Biochemist: How does a binder grip a site that mixes greasy aromatic rings with carboxylates, which are costly to bury without a polar partner? That is the problem posed by a helical backbone metal receptor from Enterobacterales.

The target sequence is: MKSFLNIAPHRSIWLAFSFLLYGFLYSFLYGFSAPLYAAASRVISLAPSTTELAYAAGLGDQLIAVSAYSDYPEAAKNLEQVADWQGINVERIIALKPDLILAWRGGNPQRPLEQLAALGIPIFYSDVKKVEDVAAELERLADYSPSPD

The starting nanobody is: QVQLVESGGGLVQAGDSLRVSCAGSGFFFFNFPLGWFRQAPGKEREFVASIIGRSYTNYADSVRGRFTISRDNAESMMYLQMNSLKPEDTAVYYCAAGSGFPKDPGDPEEYDYWGQGTQVTVSS

Modelled complex:
Amino acid sequence: MKSFLNIAPHRSIWLAFSFLLYGFLYSFLYGFSAPLYAAASRVISLAPSTTELAYAAGLGDQLIAVSAYSDYPEAAKNLEQVADWQGINVERIIALKPDLILAWRGGNPQRPLEQLAALGIPIFYSDVKKVEDVAAELERLADYSPSPD
Amino acid sequence: QVQLVESGGGLVQAGDSLRVSCAGSGFFFFNFPLGWFRQAPGKEREFVASIIGRSYTNYADSVRGRFTISRDNAESMMYLQMNSLKPEDTAVYYCAAGSGFPKDPGDPEEYDYWGQGTQVTVSS
């Protein structure tokens, strides 16, 4: 149907509106029927800063492991540590079966993160350079939280 | 890129207090282990204090109990509050930042970024 109808507001317009409405509804329903971000349930934080961001974004209850020096909030001190000066413990991380990893861009070693990403584990890369980046990262992280702020 | 600039040095008398500051630019301190080092004329650079995370602090024995390191991540500032200053504390004070987890926060090789230094002189 490439020849455009010379359309008066009549039956031909109704058919065209039906196609447009179906296309709009399909896009609307498809957009809203696209899976909600699956809430992360097993989160690993590989830096002290990403640990703080996780709690601030409402992911604190989903954290199962953190980095060395993850000292805020107090609850973080009780979690298993999987990253320190020797690097990140890829074997341990795989065994913990995380569905989200929070990584410090530039501070965590890249090759082990690439290994984890190649296994299909989603990695959130934190790269805060200014105060405005904190708010932007919190908004992105909140998409993984069961209780978005 | 990353720059560190110290300020607040000066000439003081023994027993005085002084606060030196370190301003970071080109990065947000939130992610970085931070340290203070000093170098007196004719001596090697020595560790003064470090802070990792919010509260993991270390101090050289010569300053423990007199100096306090702190950080303000929102302002990209680090501070060294120096109390009960002695002539032996006379040195150029350098701030430093690392880009990863330190094995030994007292080792200057753990730090990738350095300021130009601020002179602290303590007269007897």

Structural biologist: Every structure and binding outcome here is computed, not measured. Numbering runs sequentially along each chain rather than by an antibody scheme, and mutations are always in the binder. Each mutant is compared with the working design, the best one so far.

Biochemist: In the binder's CDR2 loop, Ile52 rests on target Tyr69, and Tyr56 on target Tyr69 and Asp71. Does I52W with Y56F hurt binding?

Structural biologist: Yes, it hurts predicted binding, so the starting design stays. Trp52 reaches target Pro48 and Trp104 as well as Tyr69, but Phe56 loses Asp71. The missing hydroxyl or the bulkier indole could be responsible.

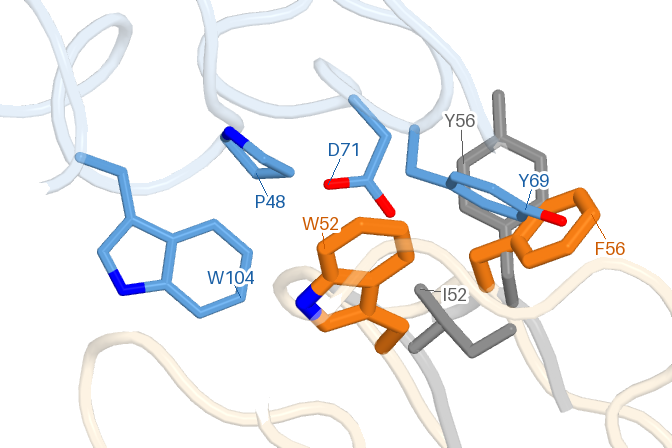
I52W and Y56F, with old side chains in gray, new ones in orange, and target Pro48, Tyr69, Asp71 and Trp104 in blue. In every panel, a dashed line is a polar contact in that particular model; only those that persist from model to model count as bonds in the text.

Biochemist: Phe28 in CDR1 lies against target Val128, Lys129, Val131 and Val134. Tyr56 meets target Tyr69 and Asp71, while Pro102 in CDR3 grazes Tyr69 and Trp85. Is the F28G, Y56T, P102D mutant better, worse or tied?

Structural biologist: Far worse in the prediction, with no reliable placement on the target. Stripping two aromatic rings from the interface is a plausible cause, though there are no contacts to confirm it.

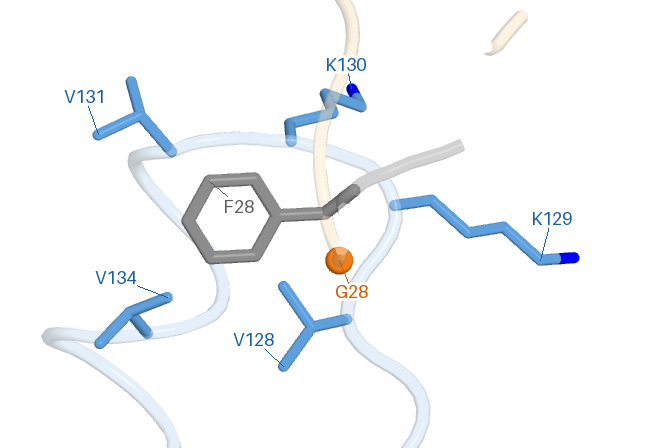
F28G beside target Val128, Lys129, Val131 and Val134.

Biochemist: Ser55 in CDR2 hydrogen-bonds to target Asp71, and Lys103 in CDR3 leans on target Trp85. How do S55R and K103I affect affinity?

Structural biologist: Predicted affinity drops sharply. Arg55 still bonds to Asp71 and gains a salt bridge with target Glu74, but sits near target Lys77. Ile103 hardly reaches Trp85. Charge repulsion and lost packing may outweigh the new bridge.

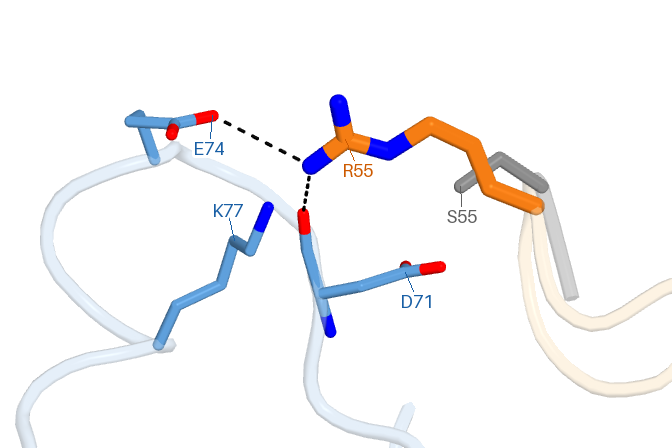
S55R with target Asp71, Glu74 and Lys77.

Biochemist: In CDR3, Gly100 skims target Trp104 and Gly107, Phe101 nestles among target Pro48, Ser67, Tyr69, Asp84 and Trp85, and Lys103 also meets Trp85. What happens with G100D, F101Y and K103T?

Structural biologist: Binding is expected to deteriorate badly, and no dependable bound structure emerges. An added carboxylate and hydroxyl may be hard to bury here, but no single mutation can be blamed.

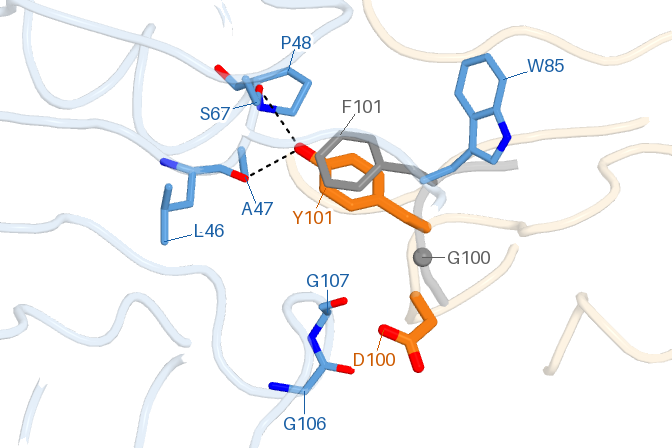
F101Y and G100D near target Pro48, Ser67, Trp85 and Gly107.

Biochemist: Tyr56 still sits on target Tyr69 and Asp71, and Ser99 in CDR3 brushes target Trp104, Gly106 and Gly107. Are Y56I and S99H likely to hurt the interaction?

Structural biologist: Yes, they are predicted to hurt it. Ile56 keeps both partners and His99 remains at the fringe, so the contacts don't explain the loss.

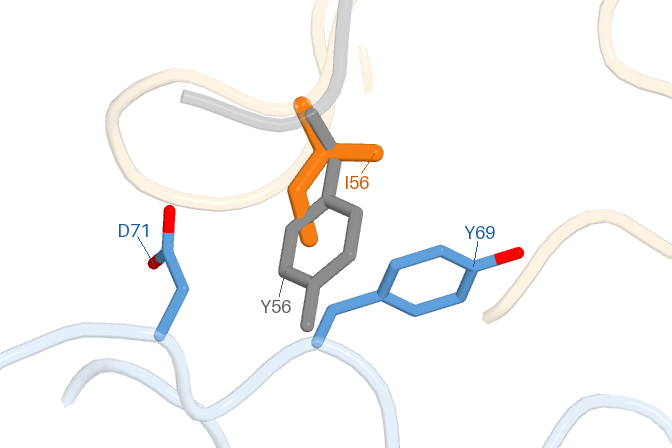
Y56I against target Tyr69 and Asp71.

Biochemist: Gly53 in CDR2 scarcely meets target Tyr69 and Asp71, Ser55 bonds to that aspartate, and Pro108 in CDR3 has no stable contact. True or false: G53S, S55T and P108L weaken binding.

Structural biologist: False, modelled binding strengthens, and this mutant becomes the working design. Ser53 fits against target Pro48 and Tyr69 and hydrogen-bonds to the Tyr69 backbone and to Asp71. Thr55 keeps its bonds to Asp71 and adds packing, while Leu108 stays clear. Better pairing of that aspartate probably helps, though the mutations aren't tested separately.

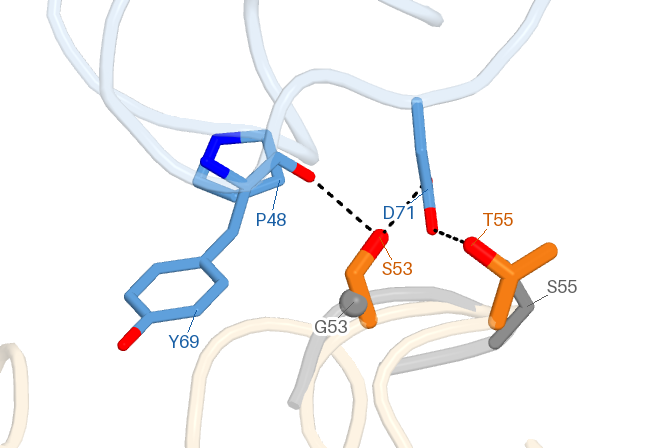
G53S and S55T with target Pro48, Tyr69 and Asp71.

Biochemist: With Ser53 and Thr55 now holding target Asp71, and Lys103 on target Trp85, does combining S53R, T55S and K103D hurt binding?

Structural biologist: Yes, severely, according to the prediction, which cannot settle on a pose. Arginine may be too large for the space serine fills, and aspartate may suit the face of Trp85 less than lysine does.

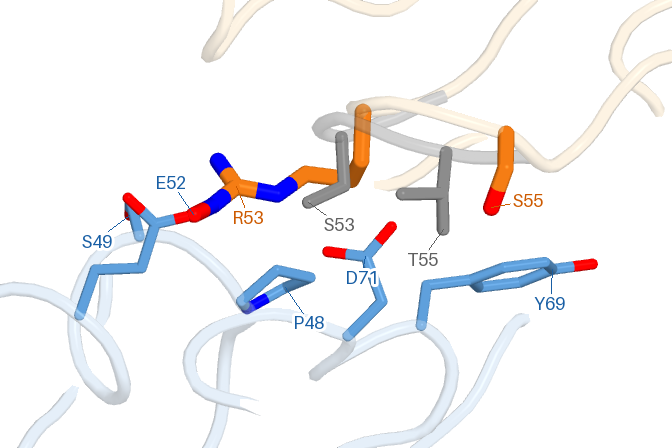
S53R and T55S near target Pro48, Glu52, Tyr69 and Asp71.

Biochemist: Phe32 in CDR1 contacts target Trp104, while Thr57 in CDR2 has no regular partner. Would you call F32Y with T57I better, worse or a tie?

Structural biologist: Worse, as computed. Tyr32 keeps Trp104 and Ile57 finds no partner, but binder Asn31 loses packing and a hydrogen bond at target Ser49. That suggests a shift in CDR1 that new contacts in CDR3 fail to offset.

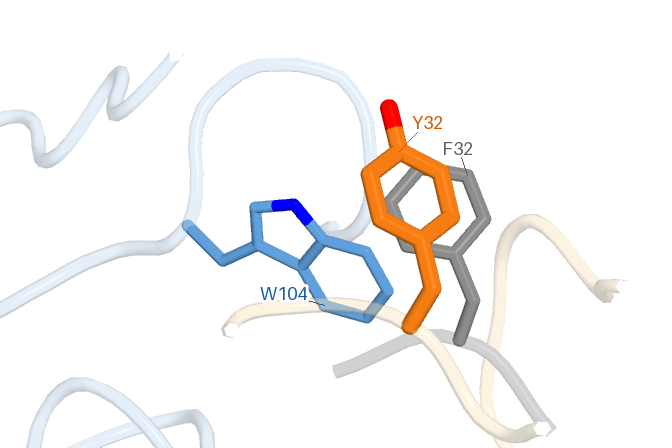
F32Y beside target Trp104.

Biochemist: Phe28 covers the target's valine patch and Phe32 its Trp104. Arg54 in CDR2 forms a salt bridge with target Glu52, lies on Tyr72 and bonds through its backbone to Asp71. What is the effect of F28V, F32Y and R54N on affinity?

Structural biologist: Computed affinity falls steeply. Val28 touches only target Lys129 and Lys130, Tyr32 leaves Trp104, and Asn54 hydrogen-bonds to Glu52 without matching its charge. Lost hydrophobic cover and the lost ion pair may both matter.

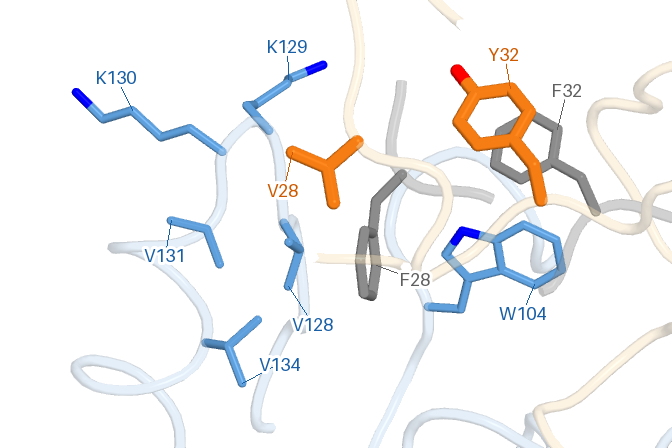
F28V and F32Y with target Trp104, Val128, Lys129, Lys130, Val131 and Val134.

Biochemist: In the working design, Phe30 in CDR1 rests on target Ser49, and the binder's own Gly106 in CDR3 makes no lasting contact. What happens with F30L and G106S?

Structural biologist: Predicted binding improves, and both mutations join the working design. Leu30 touches target Glu52 as well as Ser49, while Ser106 remains off the interface. The smaller leucine may fit this helix better, though an indirect effect of Ser106 is possible.

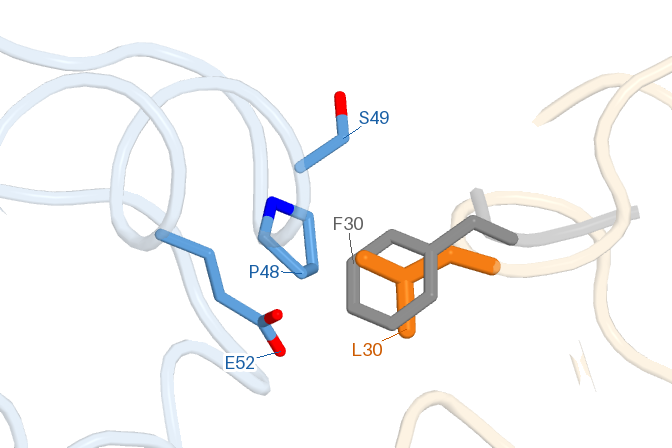
F30L near target Pro48, Ser49 and Glu52.

Biochemist: Neither Pro33 in CDR1 nor Thr57 in CDR2 consistently touches the target. Is P33M with T57I likely to harm the interaction?

Structural biologist: Yes, the modelled interaction suffers. Neither new side chain engages the target. Small gains and losses elsewhere, including binder Asn31 no longer packing against target Ser49, offer no clear explanation.

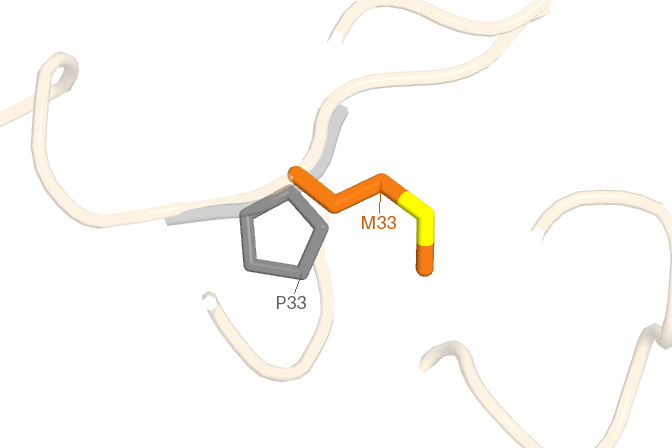
P33M, with no target residue close enough to be drawn.

Biochemist: Phe28 now lies on target Val128, and Arg54 still engages target Glu52, Asp71 and Tyr72. True or false: F28V with R54E makes a weaker binder.

Structural biologist: True, it is predicted to be much weaker. Val28 loses its hold, Glu54 only grazes Glu52, and binder Ser53 loses its packing. Turning an ion pair into neighbouring negative charges is probably costly, on top of losing the ring.

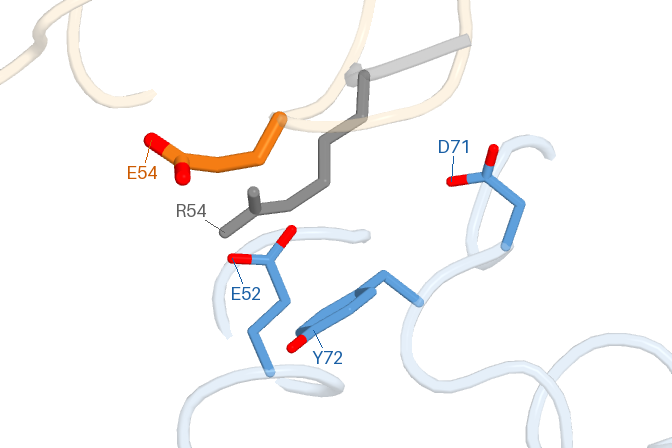
R54E with target Glu52, Asp71 and Tyr72.

Biochemist: Starting again from Arg54 paired with target Glu52 and Lys103 on target Trp85, do R54H and K103W hurt binding?

Structural biologist: Yes, computed binding suffers greatly. His54 touches the same target residues as arginine and hydrogen-bonds to Glu52, and Trp103 still meets Trp85. But histidine is mostly neutral, so the mutant gives up two positive charges, which may matter more than keeping the same neighbours.

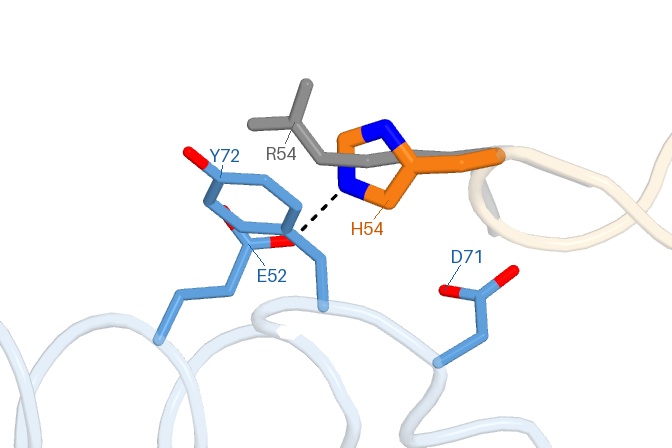
R54H beside target Glu52, Asp71 and Tyr72.

Biochemist: Pro33 has no firm contact, Ser99 skims target Trp104, Gly106 and Gly107, and Gly100 just reaches that tryptophan. Is the P33M, S99I, G100P mutant better, worse or tied?

Structural biologist: Better by prediction, so all three enter the working design. Ile99 settles onto target Trp104 and Gly107, Pro100 lightly meets Pro48, Tyr69 and Trp104, and Met33 stays away. Binder Phe28 gains a backbone hydrogen bond with target Lys129, although Asn31 loses some contact with target Ser49. Added hydrophobic burial and a stiffer CDR3 could each contribute.

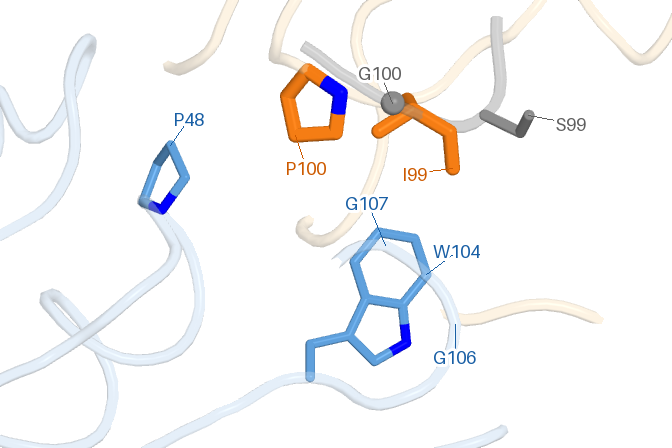
S99I and G100P near target Pro48, Trp104, Gly106 and Gly107.

Biochemist: Leu30 contacts target Ser49 and Glu52, Ile99 covers target Trp104 and Gly107, and Pro102 now rests on target Tyr69. How do L30R, I99L and P102S affect affinity?

Structural biologist: Expected affinity decreases a great deal. Arg30 gains a salt bridge with Glu52, but Leu99 loses Gly107 and Ser102 scarcely reaches Tyr69. Binder Phe101 also leaves target Ala47 and Pro48. Looser CDR3 packing seems to cost more than the bridge repays.

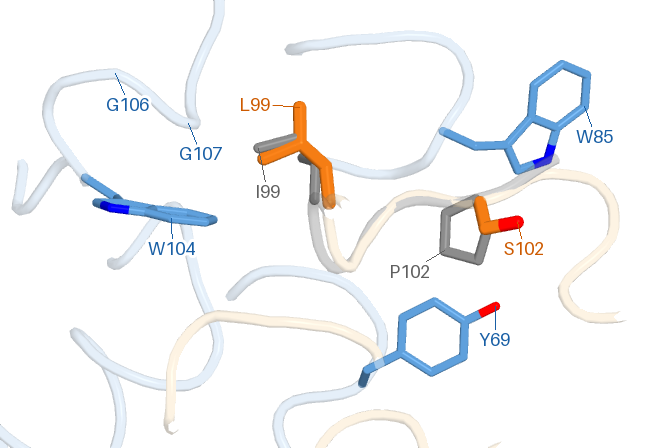
I99L and P102S with target Tyr69, Trp85, Trp104 and Gly107.

Biochemist: Thr55 presses against target Asp71 and bonds to it through both backbone and side chain, while Pro102 sits on target Tyr69. What happens with T55I and P102Q?

Structural biologist: Modelled binding deteriorates sharply, so neither is kept. Ile55 retains the packing and backbone bond but has no hydroxyl for Asp71. Gln102 leaves Tyr69 and merely brushes target Trp85, while binder Ile99 and Phe101 lose some packing. Both loops probably pay a price.

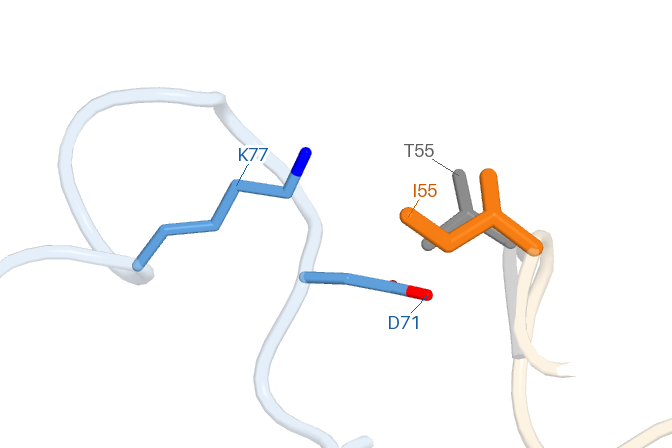
T55I beside target Asp71 and Lys77.

Biochemist: Which design comes out best overall?

Structural biologist: The one carrying F30L, P33M, G53S, S55T, S99I, G100P, G106S and P108L. It is predicted to bind far better than the start, with a confidently modelled interface.

Its sequence is: QVQLVESGGGLVQAGDSLRVSCAGSGFFFLNFMLGWFRQAPGKEREFVASIISRTYTNYADSVRGRFTISRDNAESMMYLQMNSLKPEDTAVYYCAAGIPFPKDPSDLEEYDYWGQGTQVTVSS

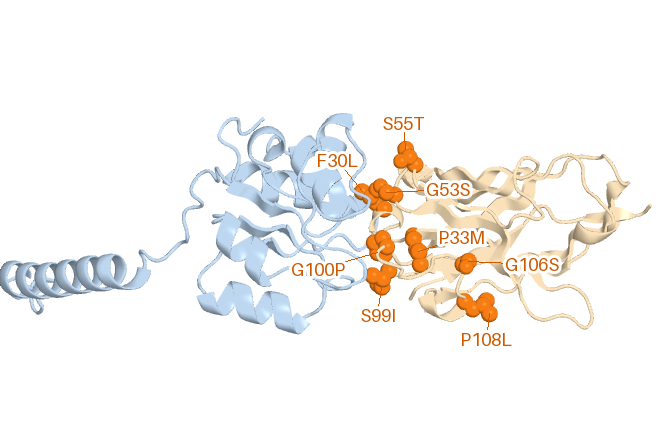
The final complex, with the target in pale blue, the binder in pale orange and side chains that differ from the start as orange spheres.

Biochemist: What does this target want from a binder?

Structural biologist: The mutations come in groups, so individual preferences are inferences. At the acidic patch, the predictions favor small hydroxyl side chains, binder Ser53 and Thr55, around target Asp71, with Tyr56 alongside and a positive Arg54 facing target Glu52.

Elsewhere they favor close packing: binder Phe28 on the target's valine patch, Leu30 against target Ser49 and Glu52, Phe32 and Ile99 on target Trp104, and Ile52 and Pro102 on target Tyr69. Binder Phe101 fits between target Pro48 and Trp85, with Lys103 along that tryptophan.

They disfavor shrinking Phe28, neutralizing or reversing Arg54, putting large side chains at 53 or 55, and replacing binder residues 101 to 103. A new salt bridge appears to be a poor bargain when it comes with a nearby like charge or lost packing.